# Tuning a Minibinder Against a MarR Family Regulator

The starting design is a 69-residue, three-helix minibinder that sits against a mostly helical surface of its target, a DNA-binding MarR family transcriptional regulator from Parvularcula.

Target sequence: MEVDGKERQAQGVAQILTQLSRQVLEKREVDDLHAVQWSALRYFQRAGRRASTVMGLSRYLGNTTGSASRTAKSLLDRGLIRGEPARHDGRSVLFSLTKAGQAALQRDPLLDVVAALSVLESDELALLGDLLDKVQVAMTEARNGAV

Starting design: SLKNDVKTKFWEILALSNYQDPKVLKLRKKVIKLLKKVDKEKDEKKKNKMLNKIMKLMKPHADYYEKDQ

Here is the predicted structure of the unmutated complex.
């Protein structure tokens, strides 16, 4: 019985990807934030005014507005974000980072991954991005076809 | 270059988006298809026109998710 060499390579790469992802998700910092809280801080750092809401966060995280609201409340309680009523929509709250929230992002565990990726040359980074994109399309198409 | 700016913006939008969202996946497919056509085009003016079209296609998603300077 012969094992396909390409299949062995793919399994090895998949295991490496899983290990790298685990390192980011399982790392804890001085602020003791969980992965979803880090994701929300990154979101509010970049999100435009219209998207700086519980609904925008919910779309970004791919979860319910109830779950996103609890994440936002956790950040509010920690003083990492603040909210104000939207002028054009009195029901929405607009969030922004506080100075403490901006300072916390300087300790974001994702920065370690960015630094590690800097060992790659620019053409290697571009190729890696293109290859990961191909894989994501294949996974998406397999999921849609199986359903 | 304009092509590099378009690709960087594309990846930034995807990083702010949920890959399970069908609207994100549709945008992604359109952008990838158009970028492949750009790679085959030799006329620089036509390339730039195509790249600007891709930027316009991405703009509603970018404006929703990113801060305006």
């Amino acid at each position: 019985m012969e094992v396909d060499g390409k299949e062995r390579q793919a399994q090895g790469v998949a295991q490496i990807l899983t290990q790298l992802s685990r390192q980011v998700l399982e790392k804890r910092e001085v602020d003791d934030l969980h992965a979803v809280q880090w994701s929300a801080l990154r979101y509010f750092q970049r999100a435009g005014r219209r998207a700086s809401t519980v609904m925008g966060l919910s779309r970004y995280l791919g979860n319910t507005t109830g779950s996103a609201s609890r994440t936002a409340k956790s950040l509010l309680d920690r003083g990492l974000i603040r909210g104000e009523p939207a002028r054009h929509d009195g029901r929405s709250v607009l969030f922004s980072l506080t100075k403490a929230g901006q300072a916390a992002l300087q300790r974001d565990p994702l920065l370690d991954v960015v630094a590690a990726l800097s060992v790659l040359e620019s053409d290697e980074l571009a190729l890696l991005g293109d290859l990961l994109d191909k894989v994501q399309v294949a996974m998406t198409e397999a999921r849609n076809g199986a359903v | 270059s304009l092509k590099n700016d378009v690709k960087t913006k594309f990846w930034e939008i995807l990083a702010l988006s949920n890959y399970q969202d069908p609207k994100v996946l549709k945008l992604r497919k359109k952008v990838i298809k158009l970028l492949k056509k750009v790679d085959k085009e030799k006329d620089e003016k036509k390339k730039n026109k195509m790249l600007n079209k891709i930027m316009k296609l991405m703009k509603p998603h970018a404006d929703y998710y990113e801060k305006d300077q």

On the binder's first helix, Lys7 forms a salt bridge with target Asp130, Trp11 rests on target Gly129, and Leu16 leans against target Arg46. The binder's loop residue Tyr19 meets target Gln136, its second-helix Arg28 pairs with target Asp133, and its Tyr64, Tyr65 and Lys67 lie around target residues 45–51.

All structures and effects here are computed, by comparing predicted interfaces, rather than measured. Each candidate carries one or more mutations to the incumbent, the best binder design so far.

## 1. Glu12→Asp

Problem: First-helix Glu12 only grazes target Arg46. Would Glu12→Asp be worth keeping?

Solution: Not especially; predicted binding barely changes. Asp12 forms a salt bridge with target Arg46, but binder Lys67 loses its backbone hydrogen bond there, perhaps cancelling the gain.

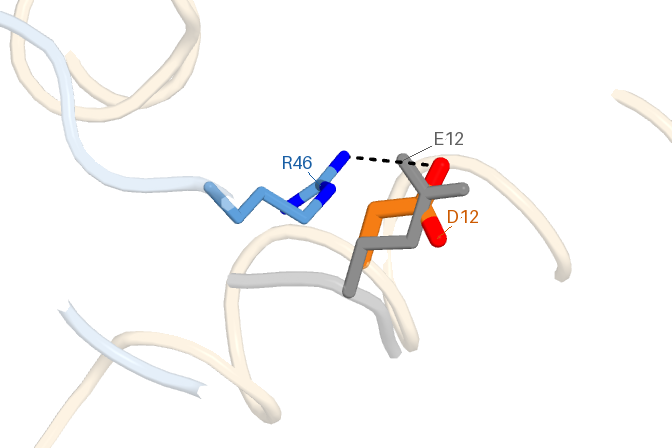
Glu12→Asp beside target Arg46, with the old side chain gray, the new one orange and target residues blue. The close-ups each come from a single predicted structure, whose polar contacts are dashed; the text counts only contacts that most of the models share.

## 2. Leu16→Met

Problem: First-helix Leu16 rests against target Arg46. Could Leu16→Met weaken the interaction?

Solution: Unlikely; it is predicted to stay similar. Flexible methionine also reaches target Tyr43 and Ala47, apparently to little benefit.

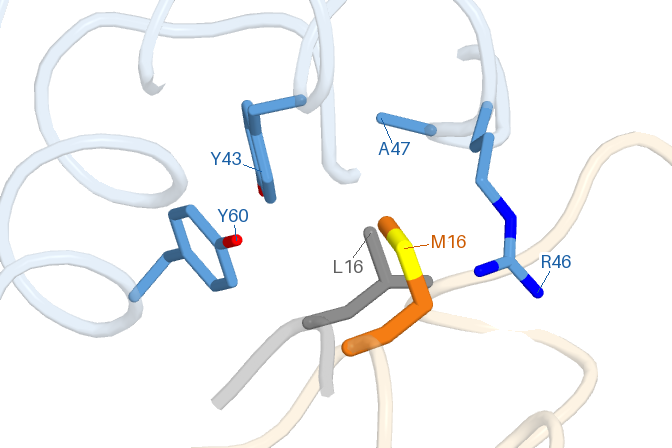
Leu16→Met with target Tyr43, Arg46, Ala47 and Tyr60.

## 3. Leu25→Thr

Problem: Second-helix Leu25 brushes target Thr140. Is Leu25→Thr favourable or unfavourable for binding?

Solution: Neither; it looks neutral in the prediction. Threonine makes no lasting target contact, so leucine's light touch probably matters little.

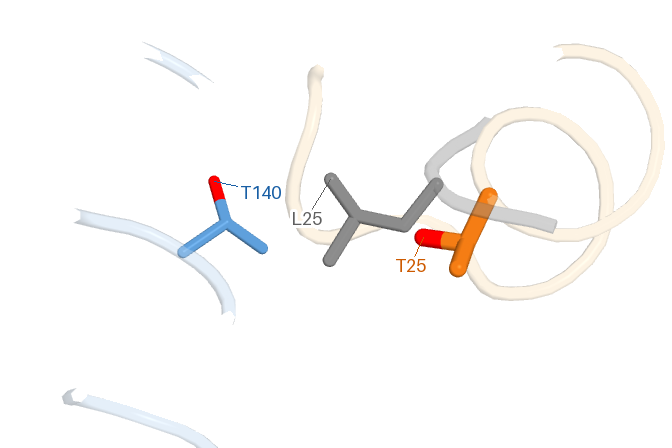
Leu25→Thr with target Thr140.

## 4. Lys67→Thr

Problem: Lys67, in the binder's tail, lies against target Gln45 and Arg46 and hydrogen-bonds to the target backbone at Arg46 and Ala47. Does Lys67→Thr retain, exceed or fall short of the incumbent's binding?

Solution: It is predicted to retain it. The modelled pose is too uncertain to explain why.

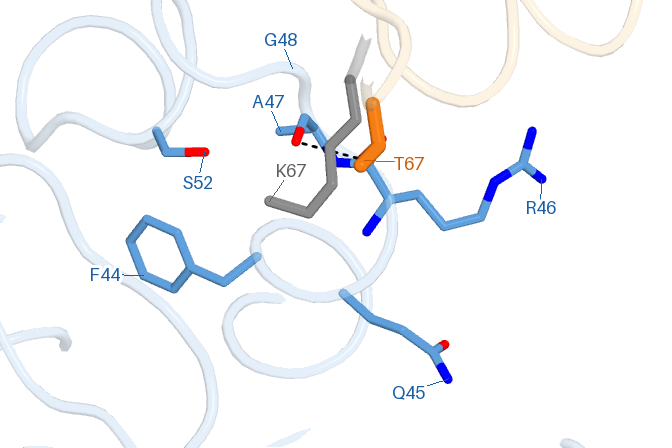
Lys67→Thr with target Gln45, Arg46, Ala47 and their neighbours.

## 5. Glu12→Lys

Problem: Binder Glu12 sits at the fringe of target Arg46. Would the charge reversal Glu12→Lys hurt the binder's grip?

Solution: No, binding is expected to hold steady. Lys12 finds no stable partner, and binder Lys7 loses its salt bridge amid other shifts. Charge at position 12 seems unimportant.

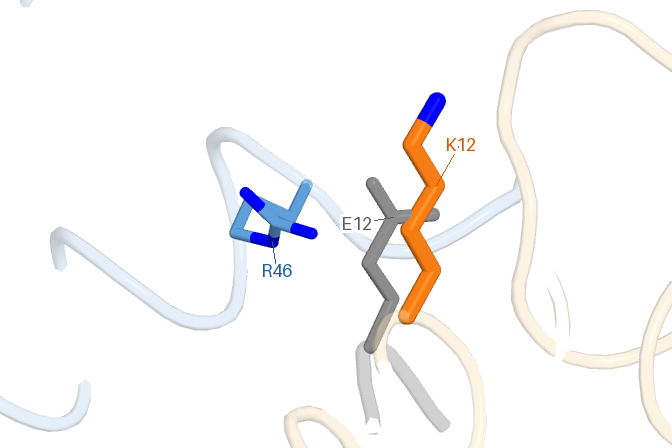
Glu12→Lys with target Arg46.

## 6. Leu16→Val and Ile32→Tyr

Problem: Binder Leu16 contacts target Arg46, while second-helix Ile32 skims target Asp133. Do Leu16→Val and Ile32→Tyr make a stronger binder or a weaker one?

Solution: Neither; predicted binding is equivalent. No reliable pose emerges to show the new contacts.

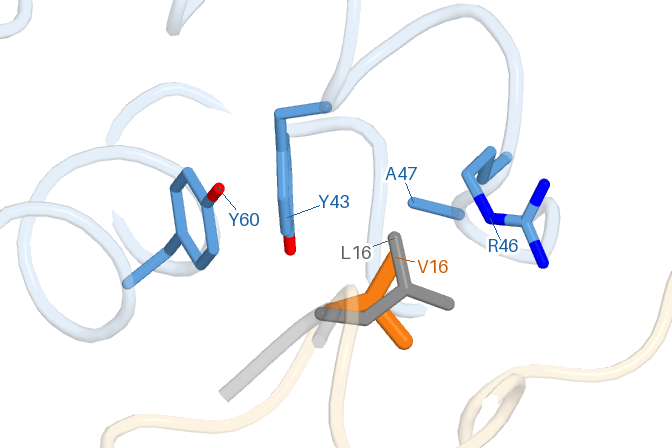
Leu16→Val with target Tyr43, Arg46, Ala47 and Tyr60.

## 7. Lys29→Arg and Glu66→Tyr

Problem: Second-helix Lys29 has no consistent target partner, and tail residue Glu66 grazes target Arg46, Ala47 and Gly48. Would Lys29→Arg with Glu66→Tyr be worth keeping?

Solution: Not especially; computed binding hardly moves, and the starting design remains the incumbent. Both side chains stay peripheral. Binder Lys67 loses its hydrogen bonds to the target backbone, suggesting they are dispensable.

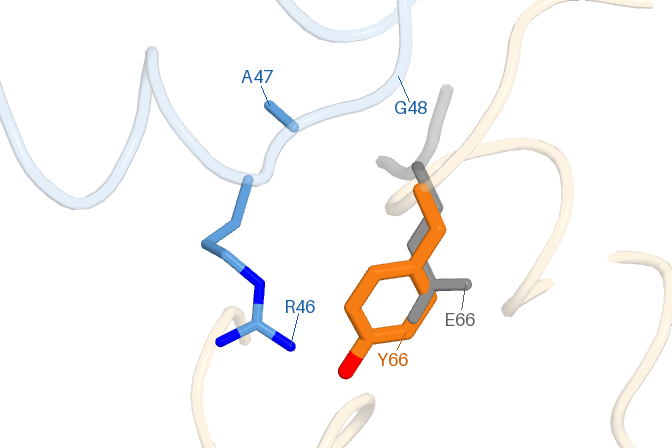
Glu66→Tyr with target Arg46, Ala47 and Gly48.

## 8. Trp11→His

Problem: First-helix Trp11 lies on target Gly129. Could Trp11→His weaken the interaction?

Solution: Unlikely; it is predicted to strengthen it, and this candidate becomes the incumbent. His11 touches target Ala126 and Gly129 and hydrogen-bonds to target Asp130, while binder Leu14 settles onto target Asp133. A smaller, polar ring probably suits this acidic stretch of helix.

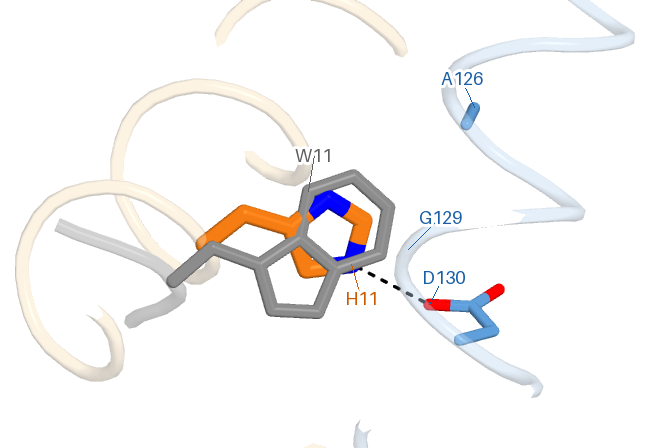
Trp11→His with target Ala126, Gly129 and Asp130.

## 9. His11→Tyr and Glu66→Leu

Problem: Binder His11 hydrogen-bonds to target Asp130, and binder Glu66 brushes target residues 46–48. Is His11→Tyr with Glu66→Leu favourable or unfavourable?

Solution: Neither; the pair is modelled as neutral, so His11 stays. Tyr11 also bonds to target Asp130, which may let it stand in for histidine. Leu66 remains marginal, and binder Leu14 slips off target Asp133.

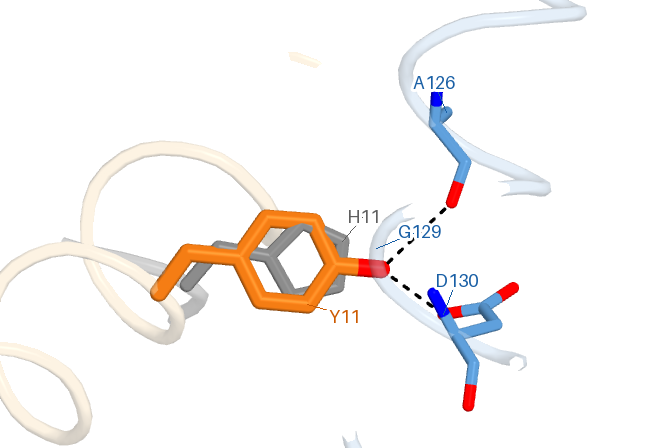
His11→Tyr with target Ala126, Gly129 and Asp130.

## 10. Ile32→Asn and Tyr64→Trp

Problem: Binder Ile32 just reaches target Asp133, and third-helix Tyr64 rests on target Arg50 and Ala51. Does Ile32→Asn with Tyr64→Trp retain, exceed or fall short of the incumbent's binding?

Solution: It is predicted to fall short. Asparagine generally suits helices poorly, but with paired mutations and an uncertain pose, the cause is unresolved.

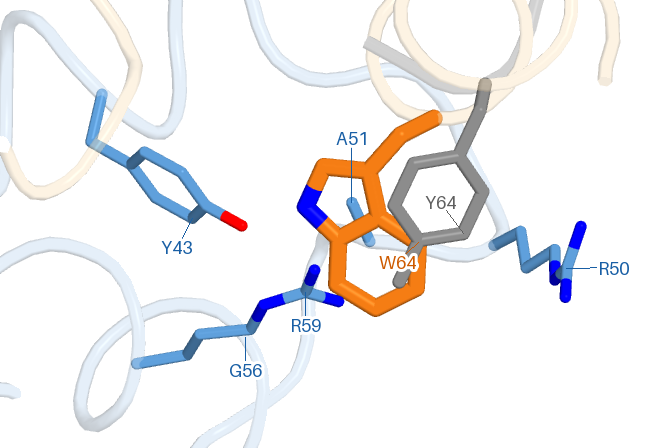
Tyr64→Trp with target Tyr43, Arg50, Ala51 and Arg59.

## 11. Leu16→Met and Tyr65→Asn

Problem: Binder Leu16 leans on target Arg46, and third-helix Tyr65 shares a backbone hydrogen bond with target Gly48. Would Leu16→Met with Tyr65→Asn hurt the grip?

Solution: No, it is expected to improve it, and both mutations carry forward. Met16 adds contact with target Tyr43, Asn65 has no steady partner, and binder Lys67 loses its bonds to the target backbone. Methionine alone looks neutral in candidate 2, so the gain may depend on Asn65 or the changed background.

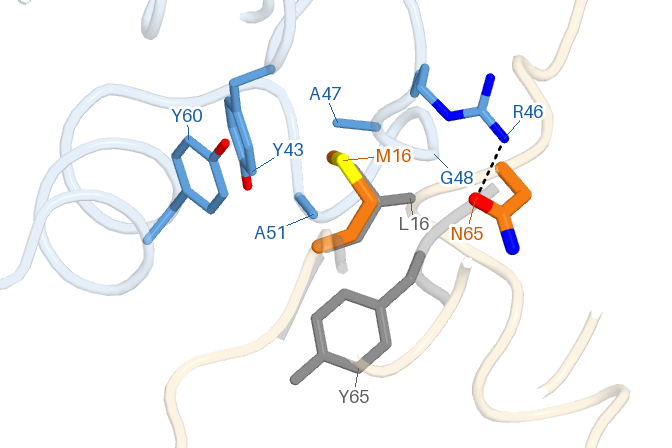
Leu16→Met and Tyr65→Asn with target Tyr43, Arg46, Gly48 and nearby residues.

## 12. Tyr64→Trp

Problem: Binder Tyr64 now only skims target Tyr43, Gly48 and Ala51. Does Tyr64→Trp alone give a stronger binder or a weaker one?

Solution: Neither; it is modelled to bind equivalently. Trp64 merely brushes target residues 46–48. This points toward Ile32→Asn as candidate 10's liability, although the backgrounds differ.

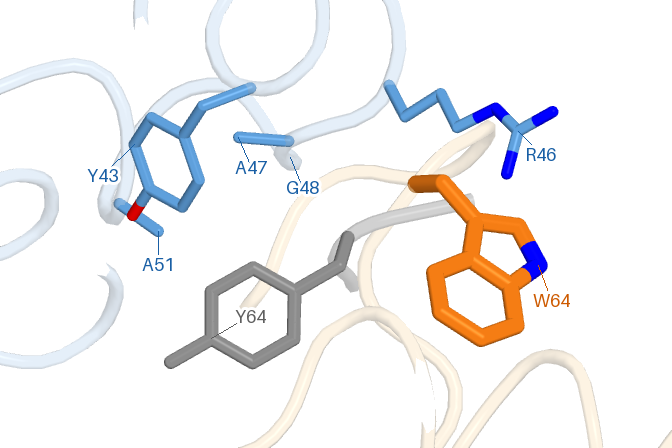
Tyr64→Trp with target Tyr43, Arg46, Ala47, Gly48 and Ala51.

## 13. Tyr19→Phe

Problem: Tyr19, in the binder's loop, hydrogen-bonds to target Asp133 and nestles against it and target Gln136, Val137 and Thr140. Would Tyr19→Phe be worth keeping?

Solution: No, predicted binding declines sharply. Phe19 keeps only target Gln136, and binder Gln20 loses target Thr140 and Asn144. Phenylalanine lacks just the hydroxyl, so that group's hydrogen bond probably anchors the loop.

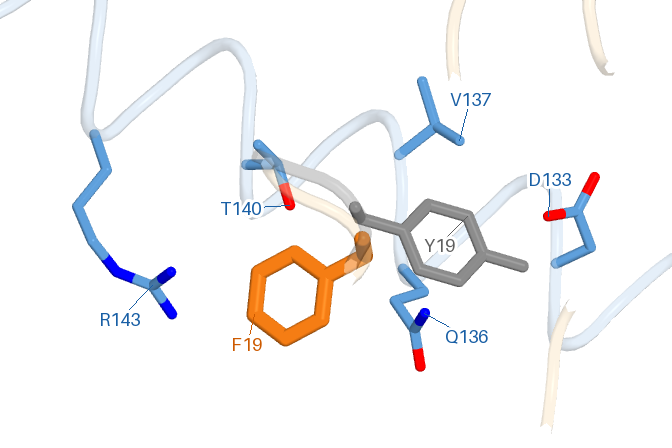
Tyr19→Phe with target Asp133, Gln136, Val137 and Thr140.

## 14. Glu66→Leu

Problem: Tail residue Glu66 now grazes target Gly48 and Arg49. Could Glu66→Leu weaken the interaction?

Solution: Unlikely; it is expected to strengthen it, and Leu66 joins the incumbent. Leucine itself makes little contact, but binder Tyr64 and Lys67 gain hydrogen bonds to the target backbone at residues 46–48. The tail may sit better, though candidates 7 and 11 lose similar bonds without evident cost. Candidate 9 includes leucine without a gain, so context probably matters.

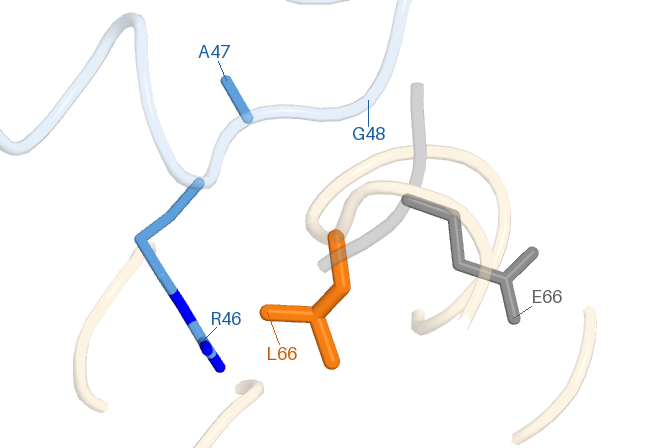
Glu66→Leu with target Arg46, Ala47 and Gly48.

## 15. Arg28→Phe

Problem: Second-helix Arg28 forms a salt bridge with target Asp133 and lies against target Val137. Is Arg28→Phe favourable or unfavourable?

Solution: Strongly unfavourable, by prediction. Phe28 touches target Asp133, Gln136 and Val137 but cannot form a salt bridge, and binder His11 shifts its hydrogen bonding from target Asp130 to Asp133. New contacts elsewhere apparently cannot replace the charge pairing.

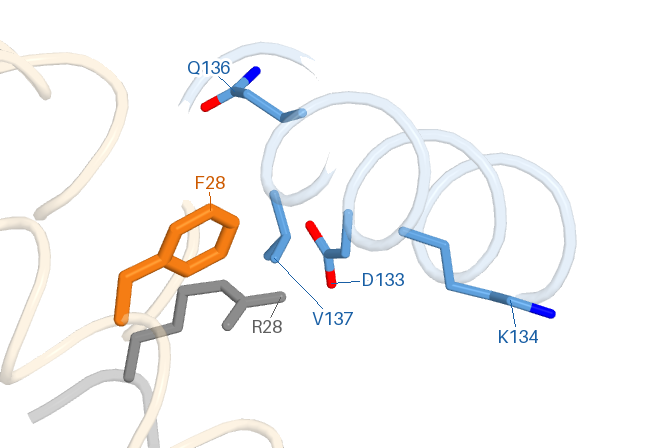
Arg28→Phe with target Asp133, Lys134, Gln136 and Val137.

## 16. Asn18→Gly

Problem: Asn18, in the binder's loop, rests on target Arg59 and hydrogen-bonds to its backbone. Does Asn18→Gly retain, exceed or fall short of the incumbent's binding?

Solution: It is predicted to exceed it by far, and becomes the incumbent. Gly18 scarcely meets the target, but binder Gln20 leaves target Thr140 and Asn144 for target Arg59, with which binder Asp21 gains a salt bridge. Glycine's backbone freedom probably lets the loop rearrange.

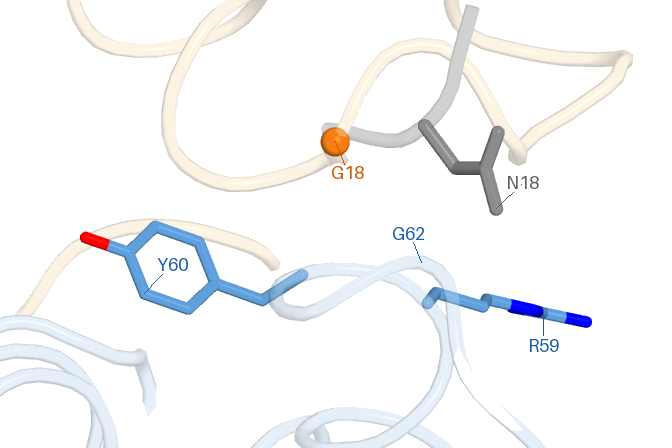
Asn18→Gly with target Arg59, Tyr60 and Gly62.

## 17. Gln20→Gly and Arg28→His

Problem: Binder Gln20 contacts target Arg59, and binder Arg28 pairs with target Asp133. Would Gln20→Gly with Arg28→His hurt the grip?

Solution: Yes, predicted binding weakens. Gly20 hardly reaches target Arg59, His28 offers target Asp133 a hydrogen bond instead of a salt bridge, and binder Tyr19 loses target Val137. Either mutation could be responsible.

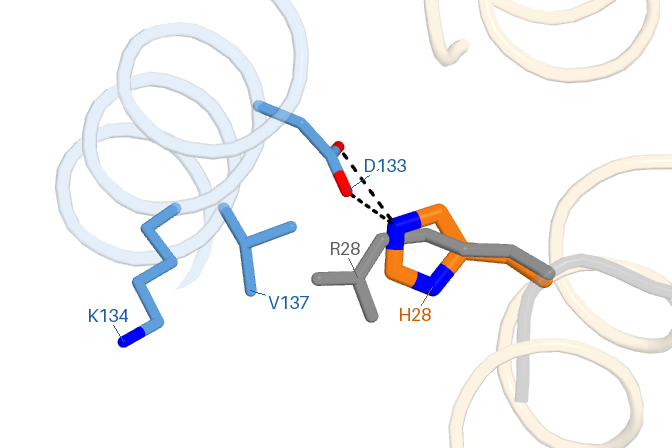
Arg28→His with target Asp133, Lys134 and Val137.

## 18. Lys7→Arg

Problem: First-helix Lys7 touches target Ala126 and forms a salt bridge with target Asp130. Does Lys7→Arg give a stronger binder or a weaker one?

Solution: Neither; computed binding is equivalent, and lysine stays. Arginine preserves both interactions, so either positive side chain seems adequate.

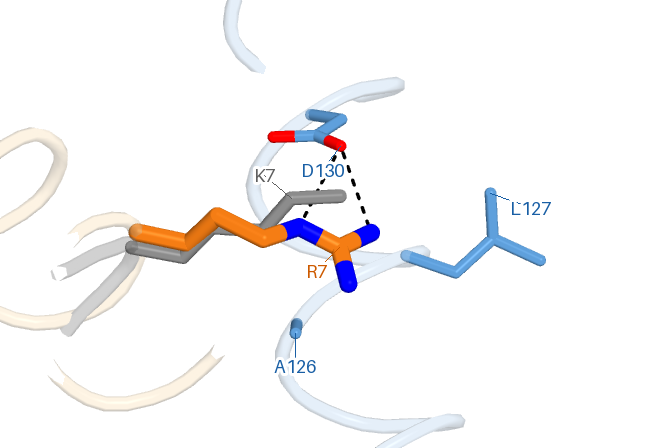
Lys7→Arg with target Ala126, Leu127 and Asp130.

## 19. Leu14→His

Problem: First-helix Leu14 presses against target Asp133. Would Leu14→His be worth keeping?

Solution: No, predicted binding drops steeply. His14 only grazes target Asp133, binder Arg28 sits less snugly there, and binder Lys7 and His11 lose target Ala126. Leucine's nonpolar bulk may help seat its neighbours.

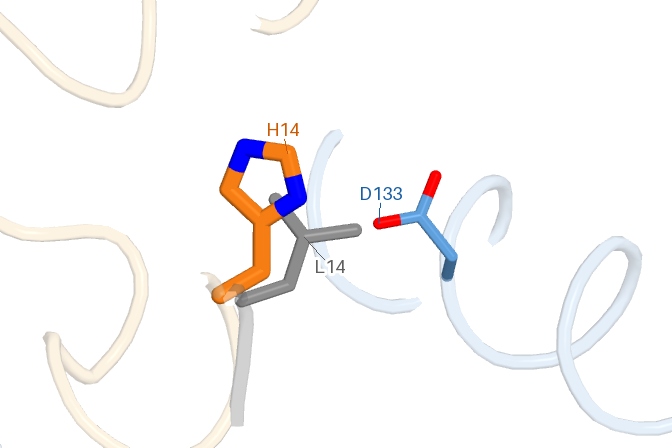
Leu14→His with target Asp133.

## What this target wants

The best design is candidate 16, combining Trp11→His, Leu16→Met, Asn18→Gly, Tyr65→Asn and Glu66→Leu. Its interface is confidently modelled, and its predicted binding far exceeds the start's.

Final design: SLKNDVKTKFHEILAMSGYQDPKVLKLRKKVIKLLKKVDKEKDEKKKNKMLNKIMKLMKPHADYNLKDQ

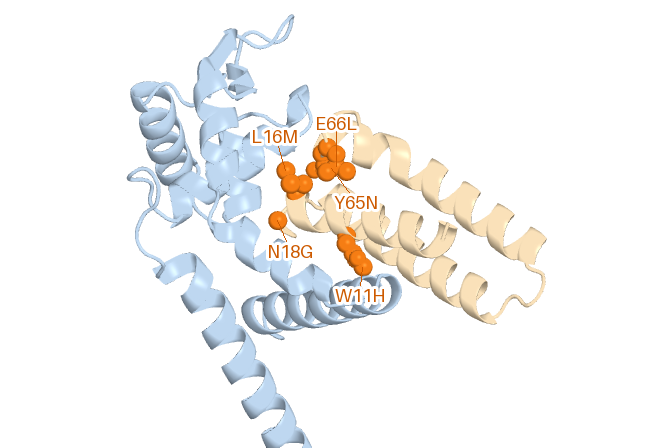
The final complex, with the target pale blue, the binder pale orange and side chains that differ from the start as orange spheres.

Around target Asp133, the predictions favour a binder with nonpolar leucine at 14, hydrogen-bonding tyrosine at 19 and positively charged arginine at 28. Facing target Asp130, they favour a hydrogen-bonding ring such as histidine at binder position 11, and accept lysine or arginine at 7.

They also favour glycine at binder position 18, which appears to let Gln20 and Asp21 engage target Arg59. Near target residues 43–48, they prefer binder Met16 together with Asn65, plus Leu66 in that setting. Binder positions 12, 25, 64 and 67 tolerate the single mutations tried.

Above all, the predictions argue against removing the binder's hydroxyl at 19, trading its charge at 28 for an aromatic ring, or placing histidine at 14.